# Nanobody variants against an Actinomycetes DUF3870 domain-containing protein

This site posed a problem of mixed chemistry: a binder had to cover aliphatic and aromatic side chains on a largely helical surface while accommodating the charged groups and loop backbone beside them. The target was a DUF3870 domain-containing protein from Actinomycetes, and the binder was a 121-residue nanobody.

Target sequence: MIVAEVQPVHWDTAPVAKRDSIIVIGYARVAAGAAAHAVQEHLAISLRIDRETHVVTEVDSTAATGLVRRWLAELLTGVDFSADITPLLAEIETAYLGHGNGAIRQAIGDAWRRYAARAAK

Starting nanobody: QVQLVESGGGMVQPGGSLRLSCAASGFEFEFSSMSWVRRAPGKGPEWVSTISAFLNEKSYAESVEGRFTISRDNAKNTLYLQMNSLKPEDTALYYCAKGTHFYGEPSLDYWGQGTQVTVSS

Folding the sequences together gives this model.
């Protein structure tokens, strides 16, 4: 018999955390004309979400500036998508002064809907 | 700007049924957990039921479990409470509330005016 079935003793039987997570991307249309012929017609916000806790653990986006991308990551990391997210949406409405406010909130809502639909299965 | 308008209350005999409705506006209803709270004469607020935005998970106070059913229609921005097997002790002013905390949290300051339910012979 050439197959060795002896396994090392596993004191940590927890699976690798990344195997229990999912990437969810939310989209919103970006108003044309702001950055003079910007080819990005949609804002995309990418979220890694832990499927057991429903908490956002990593965030990236197609926001035009690094400051906004970092701000979105700071804001969304740690958010529990199984909880009420309307306080988060309200905070964005007041804390982000600019044309992209609606797109950001729409993209987050779109990601939430996709994740909720997946989690329902 | 949050508005919650309850309706569907009335007088009913013990053992009867009523269906309460709550029309919501001024916030993204789809993303919000919603609750019913009641206030009997001479008593403080009593949590009745909550339905989460995420997965539509439902919870009930022990006193109403098995008799009341909470539900929502996100397309109509409307929350419902089906009340069956009504008892005189269910007599109260019933409020729709935004969120899951009903005992003094700032998020529970968004209540409607209430709809009266009276159960008596």
């Amino acid at each position: 018999m050439i197959v060795a079935e002896v396994q090392p003793v596993h004191w940590d039987t927890a699976p690798v955390a990344k195997r229990d997570s999912i990437i969810v991307i939310g989209y919103a249309r970006v108003a044309a004309g702001a950055a003079a012929h910007a080819v990005q017609e949609h804002l995309a916000i990418s979220l890694r979400i832990d499927r057991e806790t429903h908490v956002v653990t990593e965030v990236d986006s197609t926001a035009a500036t690094g400051l906004v991308r970092r701000w979105l990551a700071e804001l969304l990391t740690g958010v529990d998508f199984s909880a009420d997210i309307t306080p988060l949406l309200a905070e964005i409405e007041t804390a982000y002064l600019g044309h992209g406010n609606g797109a950001i909130r729409q993209a987050i809502g779109d990601a939430w809907r996709r994740y909720a639909a997946r989690a329902a299965k | 700007q949050v508005q919650l308008v309850e309706s569907g209350g009335g007088m009913v005999q013990p053992g009867g049924s009523l269906r309460l409705s709550c029309a919501a506006s001024g916030f993204e209803f789809e993303f919000s957990s919603m609750s019913w709270v009641r206030r009997a004469p001479g008593k403080g607020p009593e949590w009745v039921s909550t339905i989460s935005a995420f997965l539509n998970e439902k919870s009930y106070a022990e006193s109403v479990e098995g008799r009341f059913t909470i539900s929502r229609d996100n397309a109509k921005n409307t929350l419902y409470l089906q009340m069956n097997s009504l008892k005189p002790e269910d007599t109260a002013l019933y409020y729709c509330a935004k969120g899951t905390h009903f005992y003094g949290e700032p998020s529970l300051d968004y209540w409607g005016q209430g709809t009266q339910v009276t159960v008596s012979s």

All structures and binding changes were computed from predicted interfaces, and none was measured. Numbering is sequential along each chain and follows no antibody scheme.

In the starting model, binder F31 in CDR1 and F54 in CDR2 lay against the surface around target W112. Binder E28, E30 and K98 formed salt bridges with target R105, R113 and D84, respectively. Each mutation was made in the nanobody serving as the current lead, and the variant was compared with that lead.

## F31P

Binder F31 rested against target I85, L89, G109, W112 and R113. Replacing it with proline was predicted to make a looser binder, so the starting design remained the current lead. The variant could not be placed reliably on the target. Proline probably gave up much of the ring's nonpolar contact, and it may also have strained the loop.

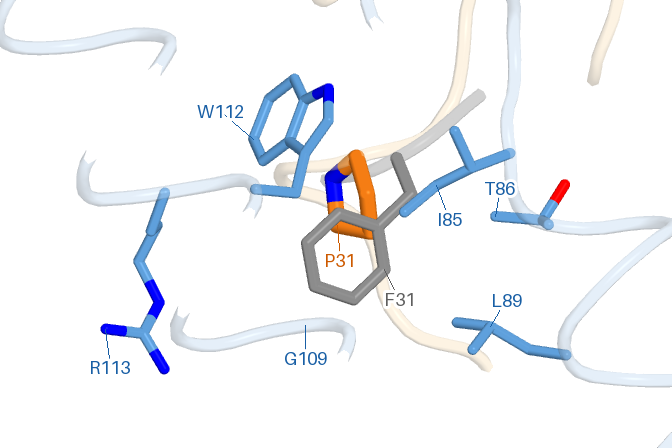
F31P beside target I85, L89, G109, W112 and R113, with the old side chain in gray, the new one in orange and target residues in blue. These views use one predicted model apiece and draw its polar contacts as dashes; the text goes by what most predictions agree on, which may be fewer bonds.

## S52K

Binder S52, in CDR2, had no consistent target contact. With lysine there, predicted affinity increased greatly, and the variant became the current lead. K52 donated a hydrogen bond to the backbone of target S82, while the salt bridge between binder K98 and target D84 disappeared. Lysine's length presumably let it reach a carbonyl too distant for serine, though that bond may not explain so large a gain.

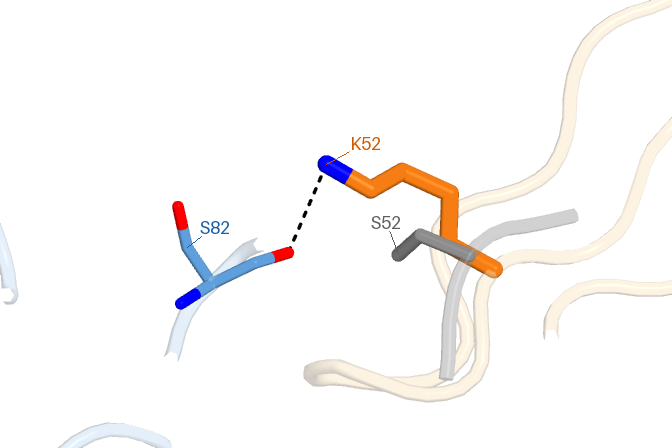
The S52K mutation with target S82.

## L108I

Binder L108, in CDR3, made no lasting contact with the target. Following its mutation to isoleucine, the modelled complex showed essentially unchanged binding, and leucine was kept. The isoleucine did not engage the target either, so this exchange of similar side chains probably mattered little to the interface.

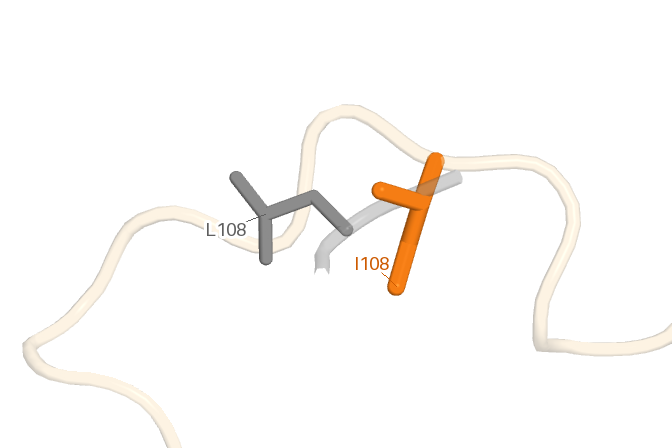
The L108I mutation, with no target residue near enough to be drawn.

## F31W

Tryptophan replaced binder F31, which sat among target I85, L89, G109, W112 and R113. For this nanobody, the mutation was predicted to hinder binding severely, and it was dropped. No dependable binding geometry emerged. Target G109, having no side chain, plausibly left a hollow that suited a phenyl ring but was too small for an indole.

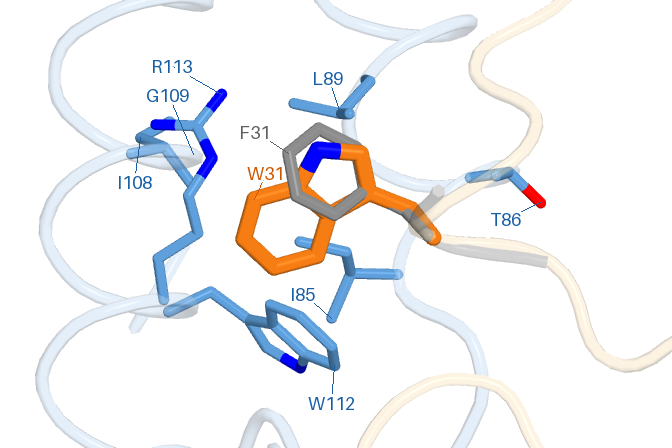
F31W laid onto the earlier design's pose, with target I85, L89, I108, G109, W112 and R113.

## S32D

Binder S32, in CDR1, only grazed target D84 and T86 in the current lead. In the predictions, mutating it to aspartate appeared to compromise binding badly, so serine stayed. The variant's position on the target was uncertain. A carboxylate so near target D84 would be expected to repel it, which a neutral hydroxyl would not.

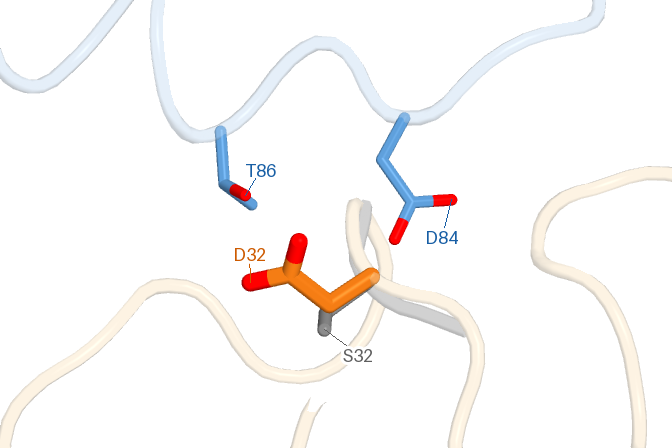
S32D superimposed on the earlier design's pose, with target D84 and T86.

## F31H

Histidine took the place of binder F31 and its contacts with target I85, L89, G109, W112 and R113. The mutation seemed to hurt computed binding greatly and was not retained. The model settled on no trustworthy arrangement. Although histidine is aromatic, its ring nitrogens need hydrogen-bond partners, which this mostly nonpolar patch probably could not supply.

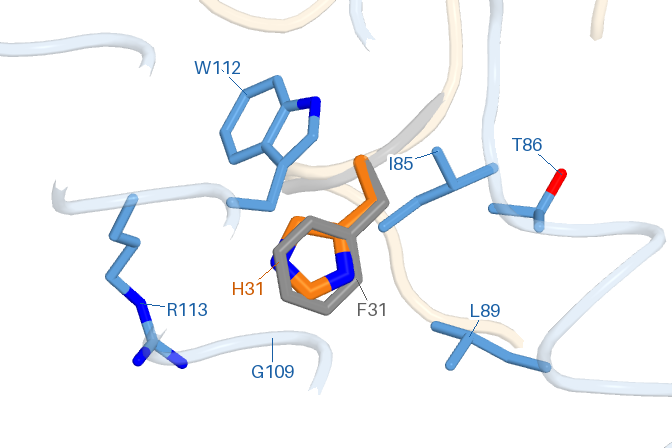
F31H laid onto the earlier design's pose, among target I85, L89, G109, W112 and R113.

## F31M

Binder F31, still touching target I85, L89, G109, W112 and R113, was changed to methionine. The nanobody was predicted to bind more loosely than the current lead, which stood. M31 reached target L89, G109 and W112 but missed I85 and R113, and binder E28 lost its salt bridge to target R105. A flexible nonpolar chain apparently filled only part of the space that the flat ring had covered.

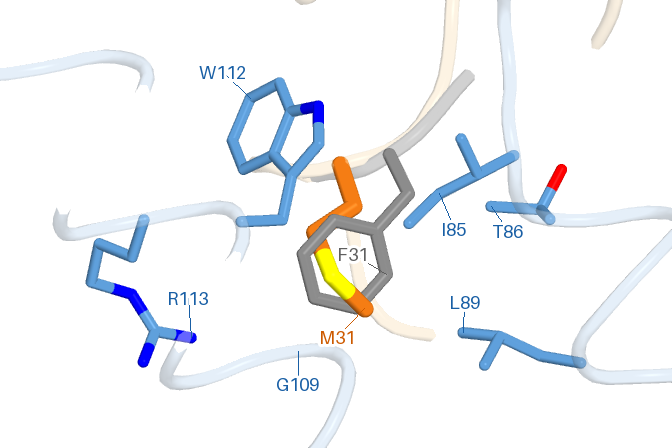
The F31M mutation with target I85, L89, G109, W112 and R113.

## Y103R

Binder Y103, in CDR3, had no stable partner on the target. With arginine in its place, predicted affinity increased, and this variant, also carrying S52K, became the current lead.

R103 formed a salt bridge with target E91 and a hydrogen bond to the backbone of target L75. Neighbouring binder F102 settled against target P87 and L88, and binder K98 regained its salt bridge with target D84, although binder K52 lost its bond to target S82. The long, cationic donor likely helped draw CDR3 onto the surface.

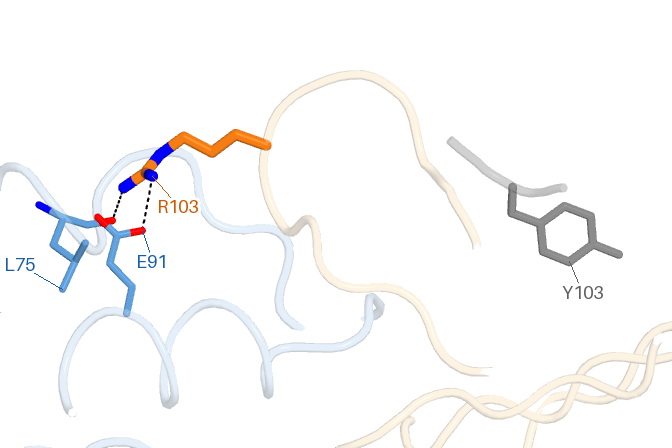
Y103R with target L75 and E91, the old binder laid onto the new pose.

## F102Y

Binder F102 lay against target V79, P87, L88 and E91. After its mutation to tyrosine, the complex showed about the same predicted binding, and phenylalanine was kept. Y102 preserved those contacts and added a hydrogen bond to target E91. That bond may only have repaid the cost of stripping water from the hydroxyl and carboxylate.

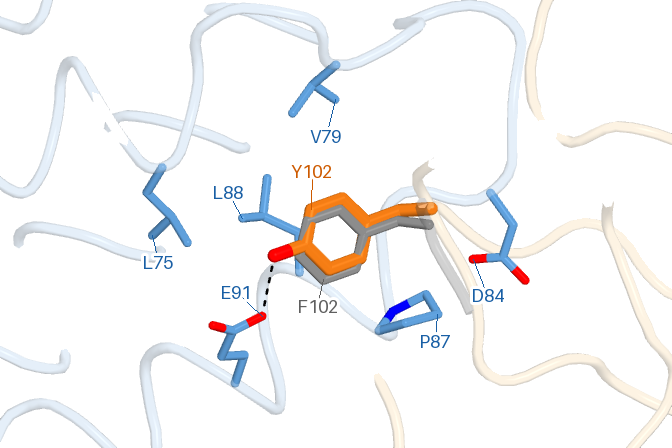
The F102Y mutation with target V79, P87, L88 and E91.

## H101N

Binder H101, in CDR3, just brushed target P87. Asparagine there was computed to be roughly neutral for binding and was not carried forward. N101 was equally peripheral. Binder R103 gained hydrogen bonds to the backbone of target E74 and T77, while binder E30 and S33 lost packing against target R113 and D84, respectively. These shifts may have offset one another.

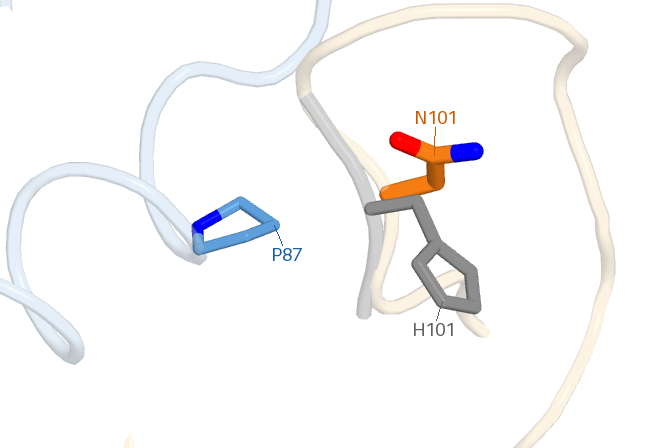
The H101N mutation beside target P87.

## F31H with S52K and Y103R

Histidine was tried again at binder F31, whose neighbours remained target I85, L89, G109, W112 and R113. As modelled, it appeared to compromise binding severely, leaving the current lead in place. Once more the complex had no reliable geometry, suggesting that the added CDR3 contacts could not compensate for a polar ring here.

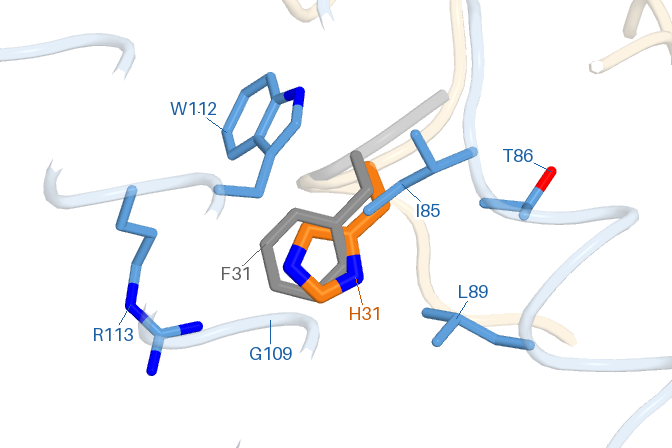
The F31H mutation with target I85, L89, G109, W112 and R113.

## S32R

Binder S32, now hydrogen-bonded to target D84, was mutated to arginine. This seemed to hurt predicted binding greatly, and serine was retained.

R32 bonded to target T86 instead. Binder S33 and K52 gained hydrogen bonds to target D84 and the S82 backbone, respectively, and binder F54 met target F81. However, binder E28 lost packing against target L89, as did binder E30 and F31 against target R113. The bulky side chain probably displaced CDR1, at a cost the new contacts did not cover.

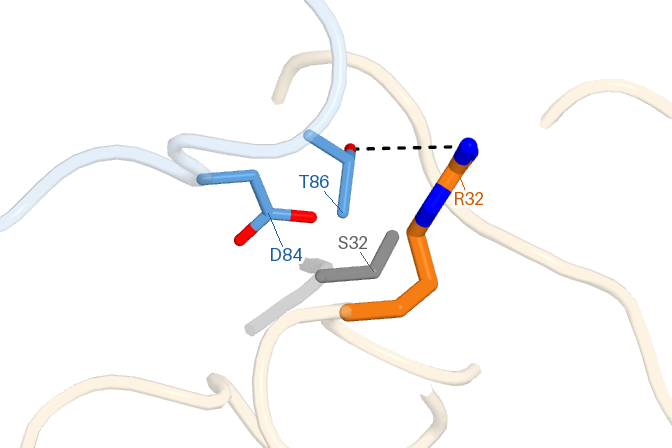
The S32R mutation with target D84 and T86.

## H101K

Lysine replaced binder H101, which had only glancing contact with target P87. The mutation was predicted to make a tighter binder, and it joined S52K and Y103R in the current lead.

K101 itself merely skimmed target D84 and P87, but binder F102 gained contact with target L75, and binder R103 bonded to the backbone of target T77. Attraction to the acidic D84, which asparagine would have lacked, may have helped seat the loop. The direct contacts alone did not explain the gain.

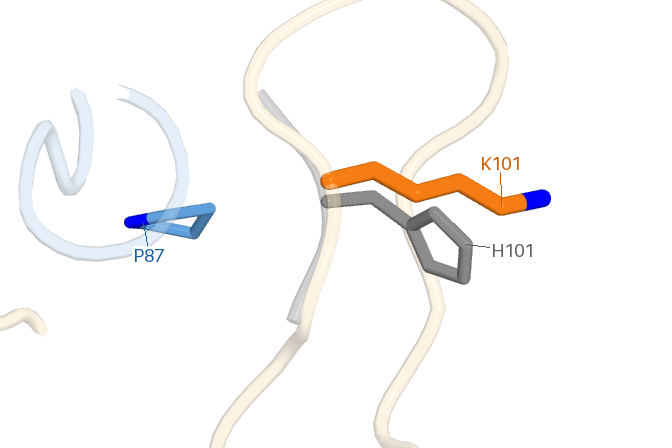
The H101K mutation beside target P87.

## G99F

Binder G99, in CDR3, made marginal contact with target P87. With phenylalanine there, predicted affinity decreased, so glycine stayed. F99 only brushed target D84. Binder T100 met target P87 and binder K52 recovered its bond to the target S82 backbone, but binder F102 lost target L75, V79 and E91. Added bulk or reduced backbone freedom likely reshaped the loop.

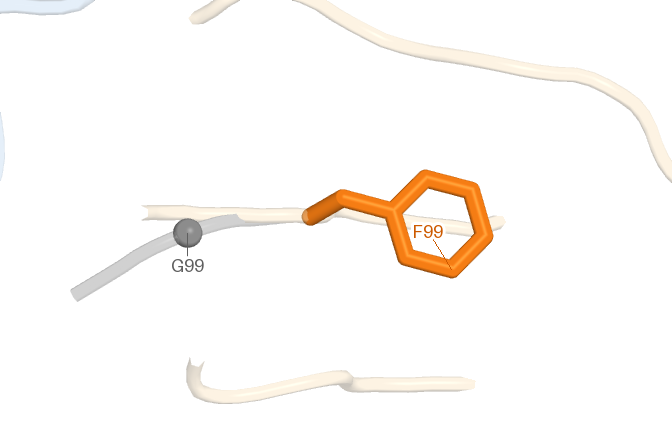
The G99F mutation, with no target residue close enough to appear.

## R103Q

Binder R103, hydrogen-bonded to the backbone of target L75 and T77, was changed to glutamine. The resulting complex showed impaired predicted binding, and arginine was kept. Q103 made only faint contact with target T77, G78 and V79, and binder F102 lost target L75. Like the original tyrosine, glutamine probably lacked the combination of reach, charge and donor groups that suited these carbonyls.

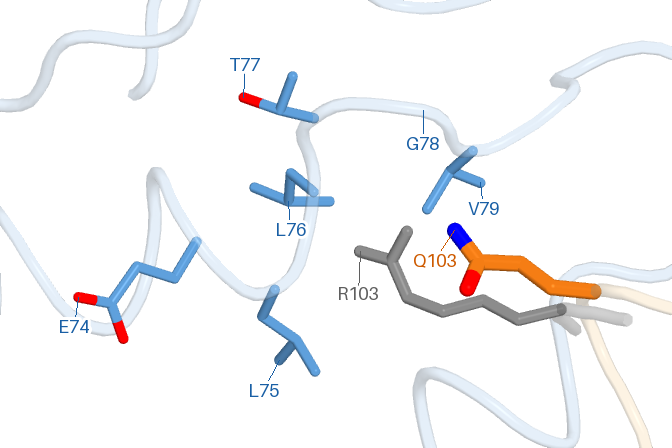
The R103Q mutation with target E74, L75, L76, T77, G78 and V79.

## S52K, Y103R and H101K together

The best design carried S52K, Y103R and H101K. It was predicted to bind far better than the starting nanobody, and its interface was modelled with confidence.

Final nanobody: QVQLVESGGGMVQPGGSLRLSCAASGFEFEFSSMSWVRRAPGKGPEWVSTIKAFLNEKSYAESVEGRFTISRDNAKNTLYLQMNSLKPEDTALYYCAKGTKFRGEPSLDYWGQGTQVTVSS

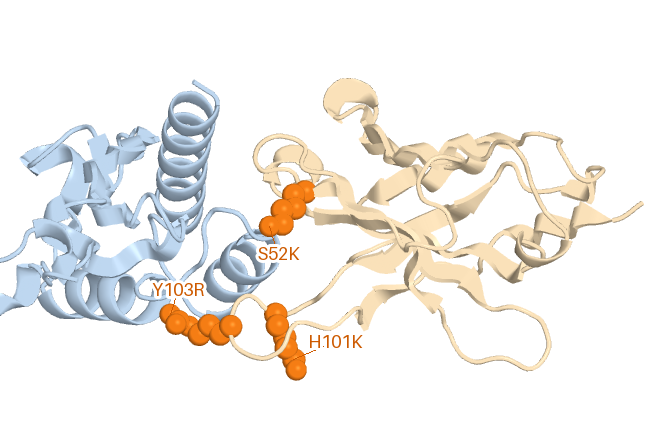
The whole final complex, with the target in pale blue, the binder in pale orange and the side chains that differ from the start as orange spheres.

## What the predictions favored

The predictions favored phenylalanine at binder position 31, against target I85, L89, G109, W112 and R113, and a small, neutral serine at position 32 beside target D84. Binder A53, F54 and L55 covered the target helix from W112 to A120, while binder E28, E30 and K98 paired with target R105, R113 and D84. Those positions were never varied, so their importance rested on contacts alone.

In CDR3, the preferred residues were glycine at 99, lysine at 101, phenylalanine or tyrosine at 102, and arginine at 103, directed at the backbone of target L75 and T77. Lysine was also favored at binder position 52. Neither its bond to target S82 nor the salt bridge from binder R103 to target E91 persisted in the final model, so neither appeared essential.

Positive charge helped predicted binding only at certain positions. The substitutions to avoid in the binder were arginine or aspartate at 32, proline, methionine and especially tryptophan or histidine at 31, a bulky ring at 99, and neutral glutamine or tyrosine at 103.